The target was a response regulator from unclassified Betaproteobacteria, possibly a single domain of it: MQDERSPLHAASEGAARRAVKGKLRVLIADDDRDMVATLAAILNDEGHTVREVYRGTEVLRLIEQFDPDVALVDIGMPGMSGYDVAREVRETHDKRPMLIAITGWKKPSDRILARLVGFDHHLPKPFEARDLLNLLDPVAASGASSGTR

The starting design was a 65-residue minibinder: MKITKKNDKKRYKIYLIEEKIAAIILRIALKKRKKNGKSPRTRRLVEGYLMFFLYMKQIVKEMER

Here is the predicted structure of the unmutated complex.
């Protein structure tokens, strides 16, 4: 129960706050390379750090290696679907990273299923860059206490 | 649903071409952004073509199901 304001204790906070105010570590999981490159450019322009993965089977490994704040997961990846990815991630990672499902259609069941498997948000295609950035702004700010209640 | 009608097959080919064009335009915009650095103009270009690209992908996907 020792809690001193020491540099060593701050290191634990630093790890959780490697996302400097307004800056996040974002994992993009999508098999479409043009999509990945485009989203990475938009997020890098906002000051975020991005890692890319093109196969669902690699997502959990990259989460453990990269320690992202947010993972954008395309549901429509071939092989291991994004739903399977989210289920597997949440078996070992309860709250972190935030999981955002990128879906290719607007069926009511897509939103319901995404929440059941552990996605925190749903971003149906087509979307604007602003829609994505608006999802991320609260996450980047909440680490510093939004205080707007 | 598969593409079974003659008019649907023609529209599918058109949309497939447009999807490829959207991807090419995105790649060009990304190259300009990398070459010229971050600017409001290059950012708007990338963001604007993202929406078009996603829209074309969705249309093509729906016609292929």

The site combined a helical surface of the target, including M35, T38, L39, I42 and the acidic D34, D45 and E46, with loops carrying D32, W105 and K125 to E128. The binder's first helix lay along the helical surface, while its second also reached the loops.

All structures and binding outcomes here came from a predictive model, not from experiment. Each step edited the best design so far, called the parent, and was compared with it.

## Step 1: K61H

K61H, late in the binder's second helix, left the modelled likelihood of binding about the same. The lysine had made no steady contact, whereas the histidine rested against target W105 in a different binding pose. The new contact brought no clear advantage, and the parent was kept.

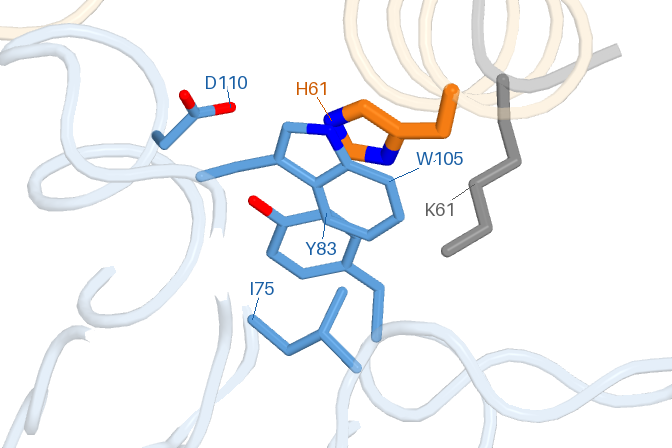
K61H near target Y83, W105 and D110, with the old binder laid onto the new pose, the old side chain gray, the new one orange and target residues blue. Only one of the repeated predictions is pictured each time, with dashes for its possible hydrogen bonds; only those that persist from model to model count as bonds in the text.

## Step 2: L26Q

With L26Q in the first helix, the binder was much less likely to bind, by the model. The leucine had lain against target T38, and the variant could not be placed reliably. A polar amide was probably a poor substitute for hydrocarbon beside the threonine's methyl group.

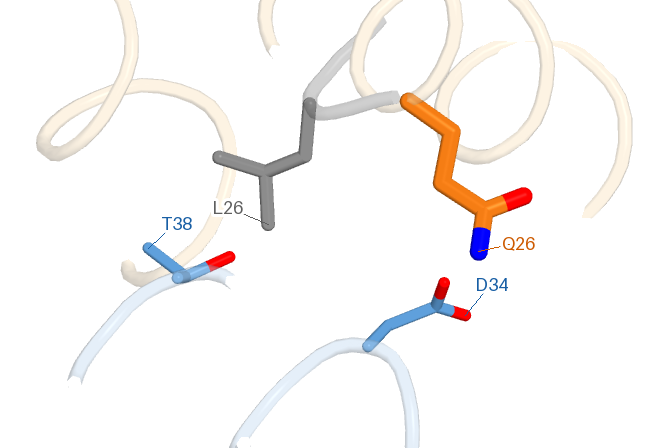
L26Q near target D34 and T38, with the variant laid onto the parent's pose.

## Step 3: L50A

L50A, in the second helix, made predicted binding much less likely. The leucine had covered target T38, L39 and A129, and without it the model found no convincing arrangement. Alanine was presumably too short to fill this largely nonpolar patch.

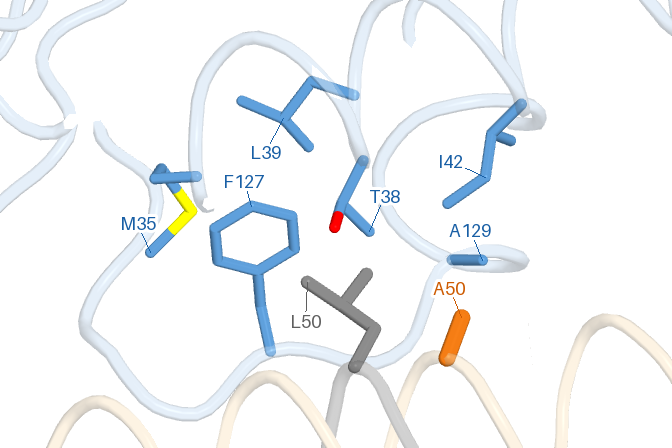
L50A with target T38, L39, F127 and A129.

## Step 4: L50R

The model judged L50R much less likely to bind. Its position on the target was uncertain. Arginine had ample length but brought a charge to where leucine had met target T38, L39 and A129, suggesting that the patch needed nonpolar character as well as bulk.

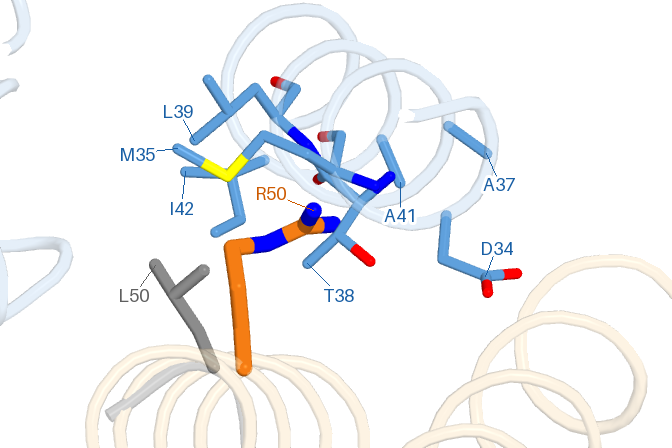
L50R near target M35, T38 and L39, with the variant laid onto the parent's pose.

## Step 5: L30F and Q58M

Together, L30F in the first helix and Q58M in the second made binding much less likely in the model. Binder L30 had sat against target A37 and T38, while binder Q58 had only grazed target G104, W105 and K125. No dependable pose emerged, and neither edit could be blamed individually.

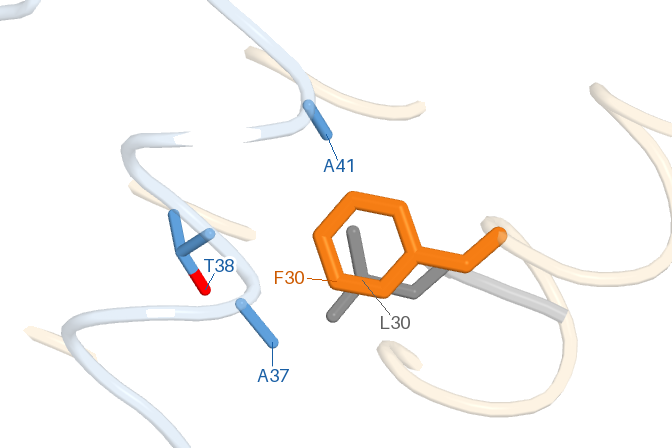
L30F with target A37, T38 and A41.

## Step 6: Q58H

Q58H gave a design less likely to bind, according to the model. The glutamine's faint contact with target G104, W105 and K125 gave way to an unresolved pose. So small a loss hardly explained the result, though a rigid ring may have fitted poorly between these loops.

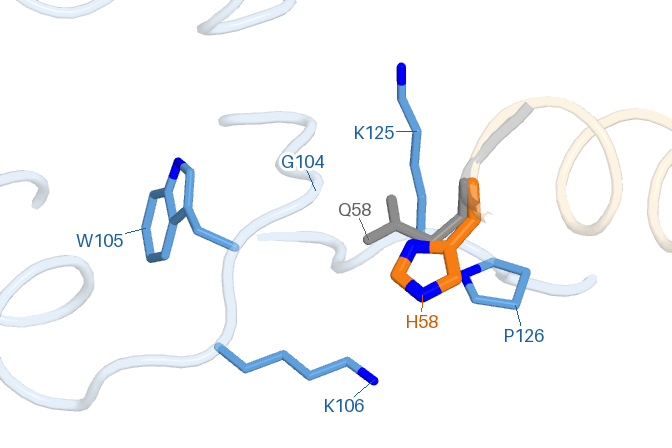
Q58H with target G104, W105 and K125.

## Step 7: Q58E

Q58E made the binder more likely to bind, by the model. Where glutamine had merely brushed the loops, glutamate lay against target W105 and K125, hydrogen-bonded to the W105 backbone and formed a salt bridge with K125. The two side chains are nearly the same shape, so the charge probably made the difference. This outweighed binder K61 coming near the like-charged target K125 and binder R33 losing its packing against target D45. The variant became the parent.

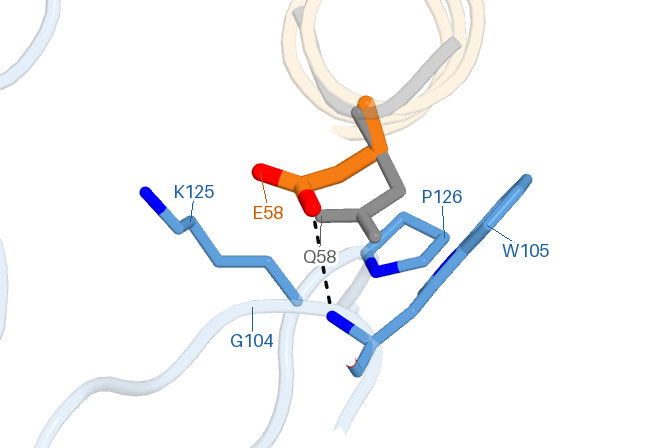
Q58E with target G104, W105, K125 and P126.

## Step 8: M51A

After M51A, in the second helix, the computed likelihood of binding fell sharply. The methionine had stretched across target P126, F127 and E128, and the variant had no trustworthy pose. This parent apparently depended on a side chain long enough to reach that loop.

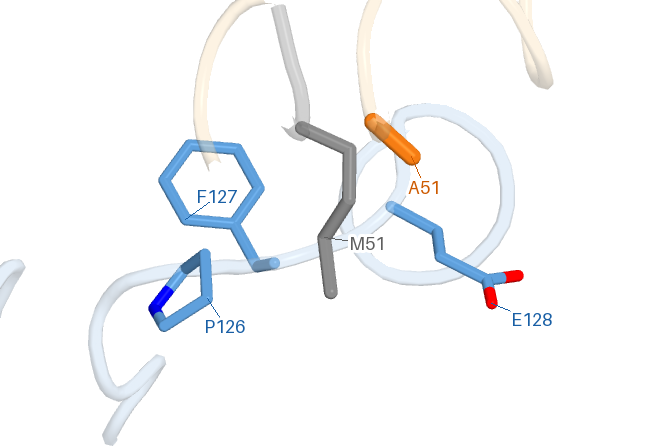
M51A with target P126, F127 and E128.

## Step 9: E47Y and L50K

The second-helix pair E47Y and L50K was predicted to be much less likely to bind. Binder E47 had touched target I42 and A129, and binder L50 had met target T38, L39, F127 and A129. The model could not settle on a placement. A charge at position 50 echoed L50R, although the tyrosine may also have contributed.

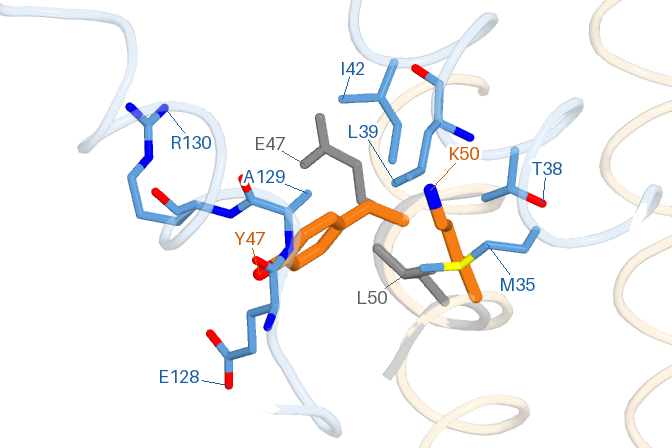
E47Y and L50K near target T38, L39, I42 and A129, with the variant laid onto the parent's pose.

## Step 10: K57H and E62Q

K57H and E62Q, both in the second helix, lowered the predicted likelihood of binding. Histidine touched target D32 and M35 but lacked the lysine's salt bridge to D32, and glutamine lost the glutamate's slight contact with target W105.

The first helix also changed partners. Binder L26 left target T38, and binder L30 gained target A41. At target D34, binder K20 replaced R27 as the salt-bridge partner, while binder E19 brought a like charge close. Either edit could have caused the decline.

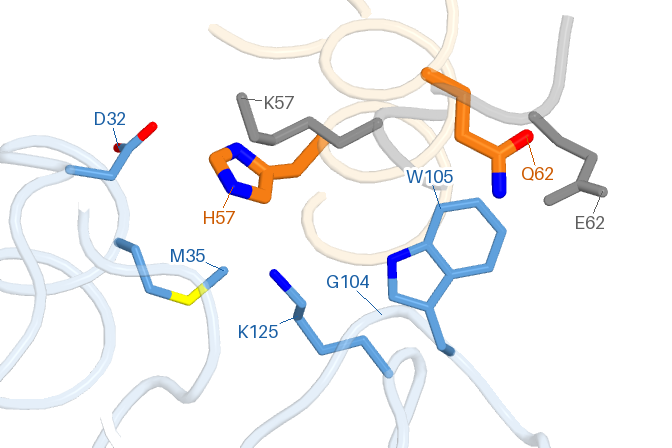
K57H and E62Q with target D32, M35 and W105.

## Step 11: L30M and E58Y

Combining L30M with E58Y left the design much less likely to bind, by the model. The edits replaced the leucine beside target A37 and T38 and the glutamate bonded to target W105 and K125, and the pose became unreliable. Losing the charge pair was a plausible cause, but was not isolated.

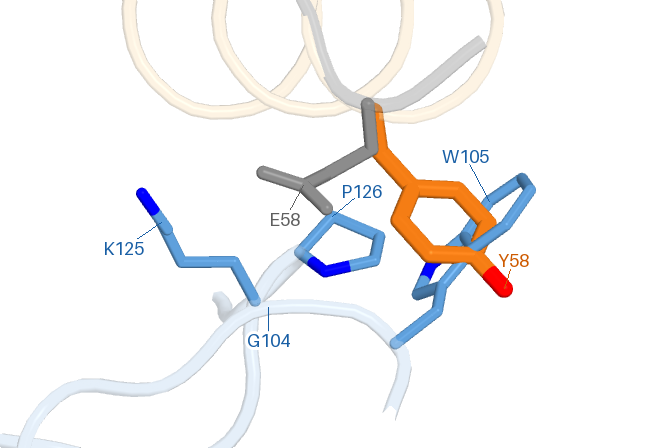
E58Y near target W105 and K125, with the variant laid onto the parent's pose.

## Step 12: K57F

K57F alone made modelled binding much less likely. The lysine had paired with target D32, and the variant found no clear placement. Phenylalanine offers a carboxylate no charged partner. Together with the histidine variant, this suggested that position 57 needed a positive charge.

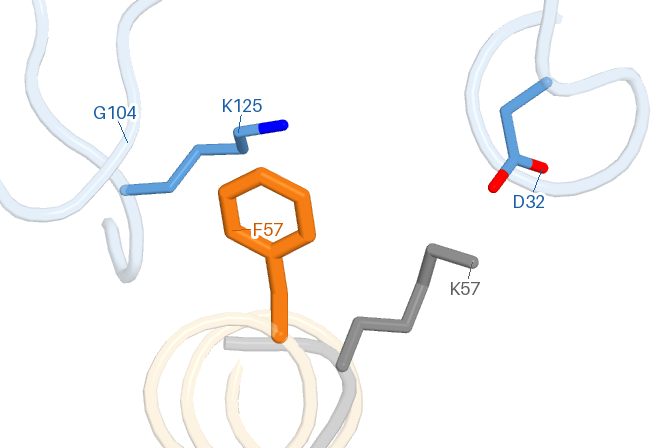
K57F near target D32, with the variant laid onto the parent's pose.

## Step 13: E58W

The model rated E58W much less likely to bind. It gave no credible pose once the glutamate's bonds to target W105 and K125 were removed. Tryptophan is bulky and uncharged, and like histidine it probably suited this polar spot poorly.

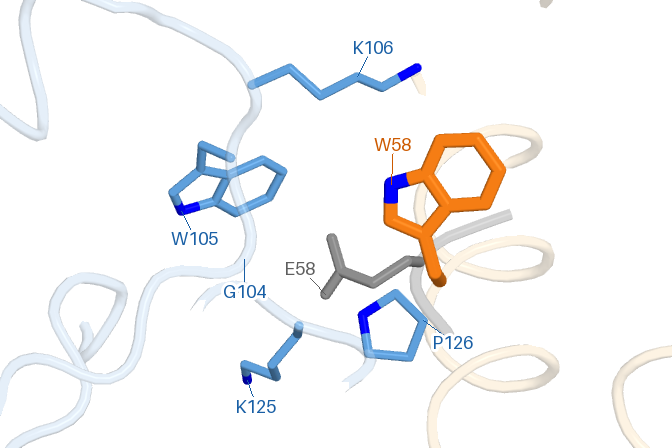
E58W with target G104, W105 and K125.

## Step 14: R33H

With R33H in the first helix, the design was much more likely to bind, by the model. Arginine had touched target A41, hydrogen-bonded to its backbone and formed a salt bridge with target D45. The shorter histidine hydrogen-bonded to D45 instead.

Elsewhere, binder R43 gained contact with target I42 and a salt bridge to D45, and binder F53 reached target D32. Binder E47 left target I42, and binder L50 left target F127 and A129. The gain may have come from making room for R43, though these mixed changes did not fully explain its size. R33H was carried forward.

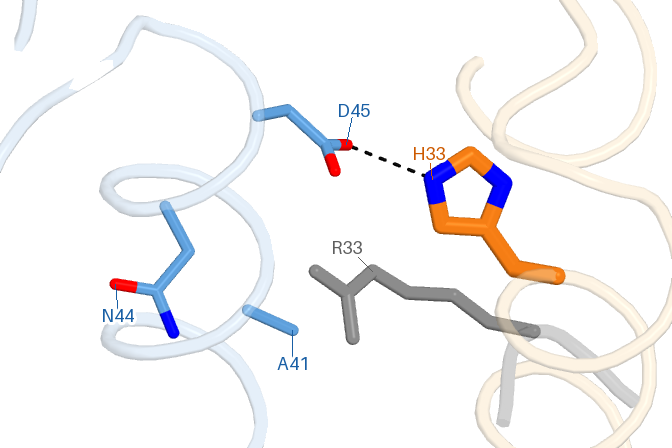
R33H with target A41, N44 and D45.

## Step 15: R43E and E47R

Swapping charges in the second helix, through R43E and E47R, made the design much less likely to bind in the prediction. Binder R43 had touched target I42 and paired with target D45 and E46, while binder E47 had met target A129. The variant's pose was undetermined. A glutamate facing these acids would probably be repelled, although the edits were not separated.

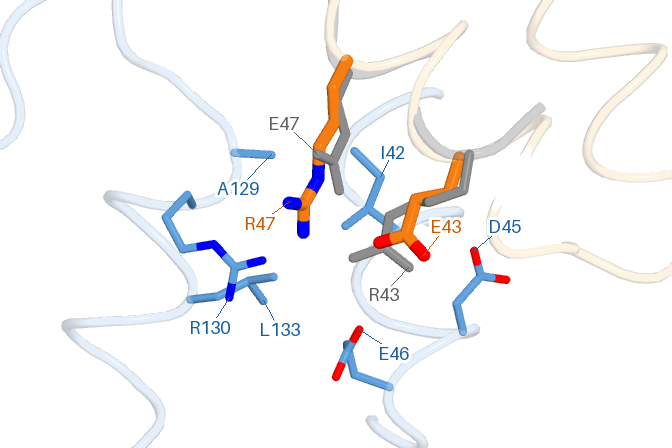
R43E and E47R near target D45, E46 and A129, with the variant laid onto the parent's pose.

## Step 16: Y55F

Y55F, in the second helix, was about as likely to bind as the parent, by the model. Both rings rested on target W105 and P126, so the hydroxyl appeared dispensable. Binder L30 lost contact with target T38, and the parent stayed.

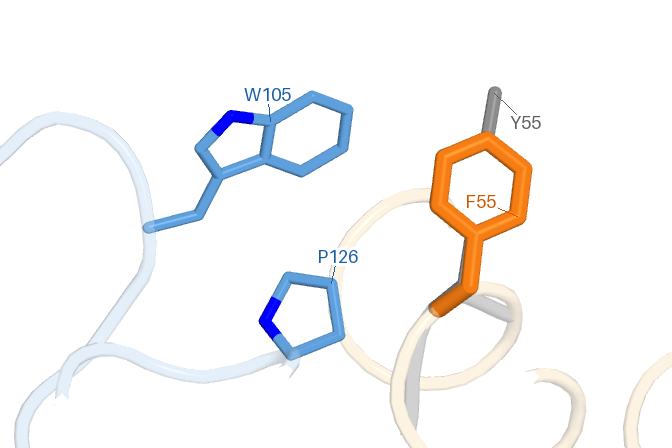
Y55F with target W105 and P126.

## Step 17: M51A

Repeated on the parent now carrying H33, M51A left the predicted likelihood of binding essentially unchanged. Alanine only skimmed target P126, F127 and E128, which methionine had covered, and binder E58 lost its salt bridge to target K125. These losses did not explain the tolerance. Perhaps R33H had steadied the interface enough to absorb an edit that was costly in step 8. Methionine was retained.

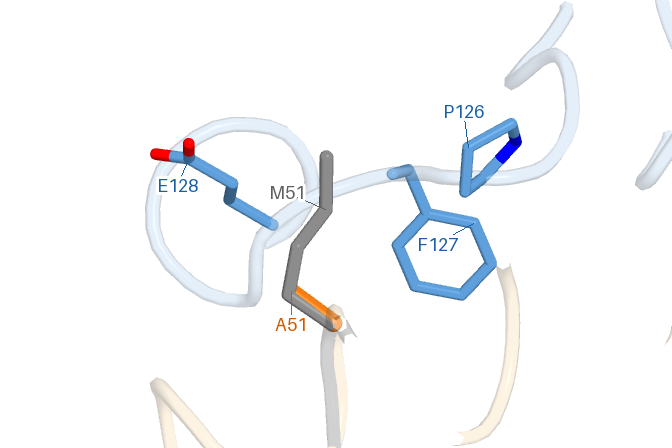
M51A with target P126, F127 and E128.

## Step 18: L50F and L54M

L50F and L54M, a turn apart in the second helix, together made the binder more likely to bind, by the model. Phenylalanine kept the leucine's contacts with target M35, T38 and L39 and added F127. Methionine kept those with target M35, P126 and F127 and added K125.

Binder K38, V46 and F53 lost contact with target D45, I42 and D32, respectively. Fuller coverage of the nonpolar centre probably outweighed this, though the credit belonged to the pair. Both edits were kept.

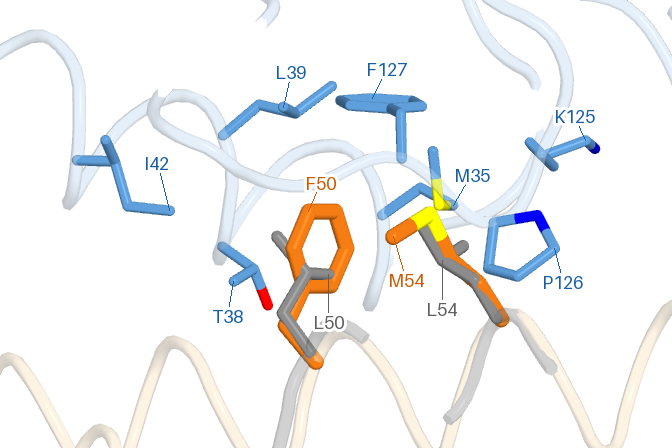
L50F and L54M with target M35, T38, L39, K125 and F127.

## Step 19: R43Y and E58L

R43Y with E58L produced a design that the model found much less likely to bind. Tyrosine gave up the arginine's contacts with target I42, D45 and E46 and only grazed target A129, R130 and L133. Leucine touched target W105 and P126 but lacked the glutamate's hydrogen bond and salt bridge.

Binder H33 and I59 also lost packing against target D45 and W105, respectively. Binder K61 moved away from target K125, but binder R65 approached the like-charged target K106. Removing charge pairs at both ends of the interface probably explained the decline.

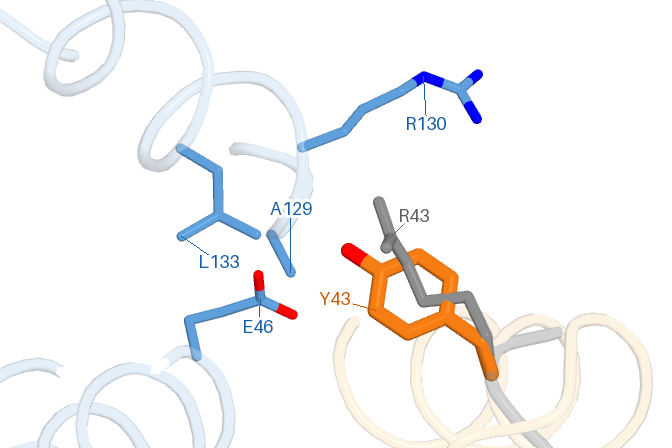
R43Y near target E46, A129, R130 and L133, with the old binder laid onto the new pose.

## What the predictions favored

The best design came from step 18 and carried R33H, L50F, L54M and Q58E. It had a confidently modelled interface and was predicted to be much more likely to bind than the start.

Its sequence was: MKITKKNDKKRYKIYLIEEKIAAIILRIALKKHKKNGKSPRTRRLVEGYFMFFMYMKEIVKEMER

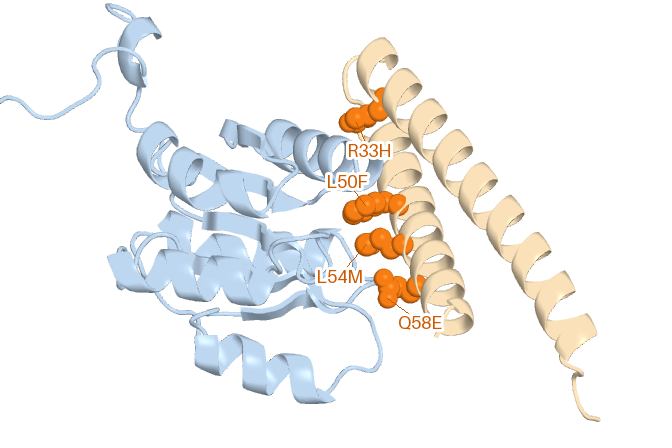
The final complex, with the target pale blue, the binder pale orange and side chains that differ from the start as orange spheres.

The predictions favored a well-filled nonpolar centre, with binder F50 and M54 over target M35, L39 and F127, and binder L26 against target T38. Binder position 55 accepted either aromatic ring tried beside target W105 and P126, while the need for M51 depended on the parent.

Around that centre, they favored matched polar partners: binder H33 for target D45, binder K57 for target D32, and binder E58 for target K125 and the W105 backbone. Binder R43, facing target D45 and E46, also appeared valuable, though it was only changed in paired edits.

The model disfavored a small or positively charged side chain at binder position 50, a polar amide at 26, and rings in place of the charges at 57 and 58.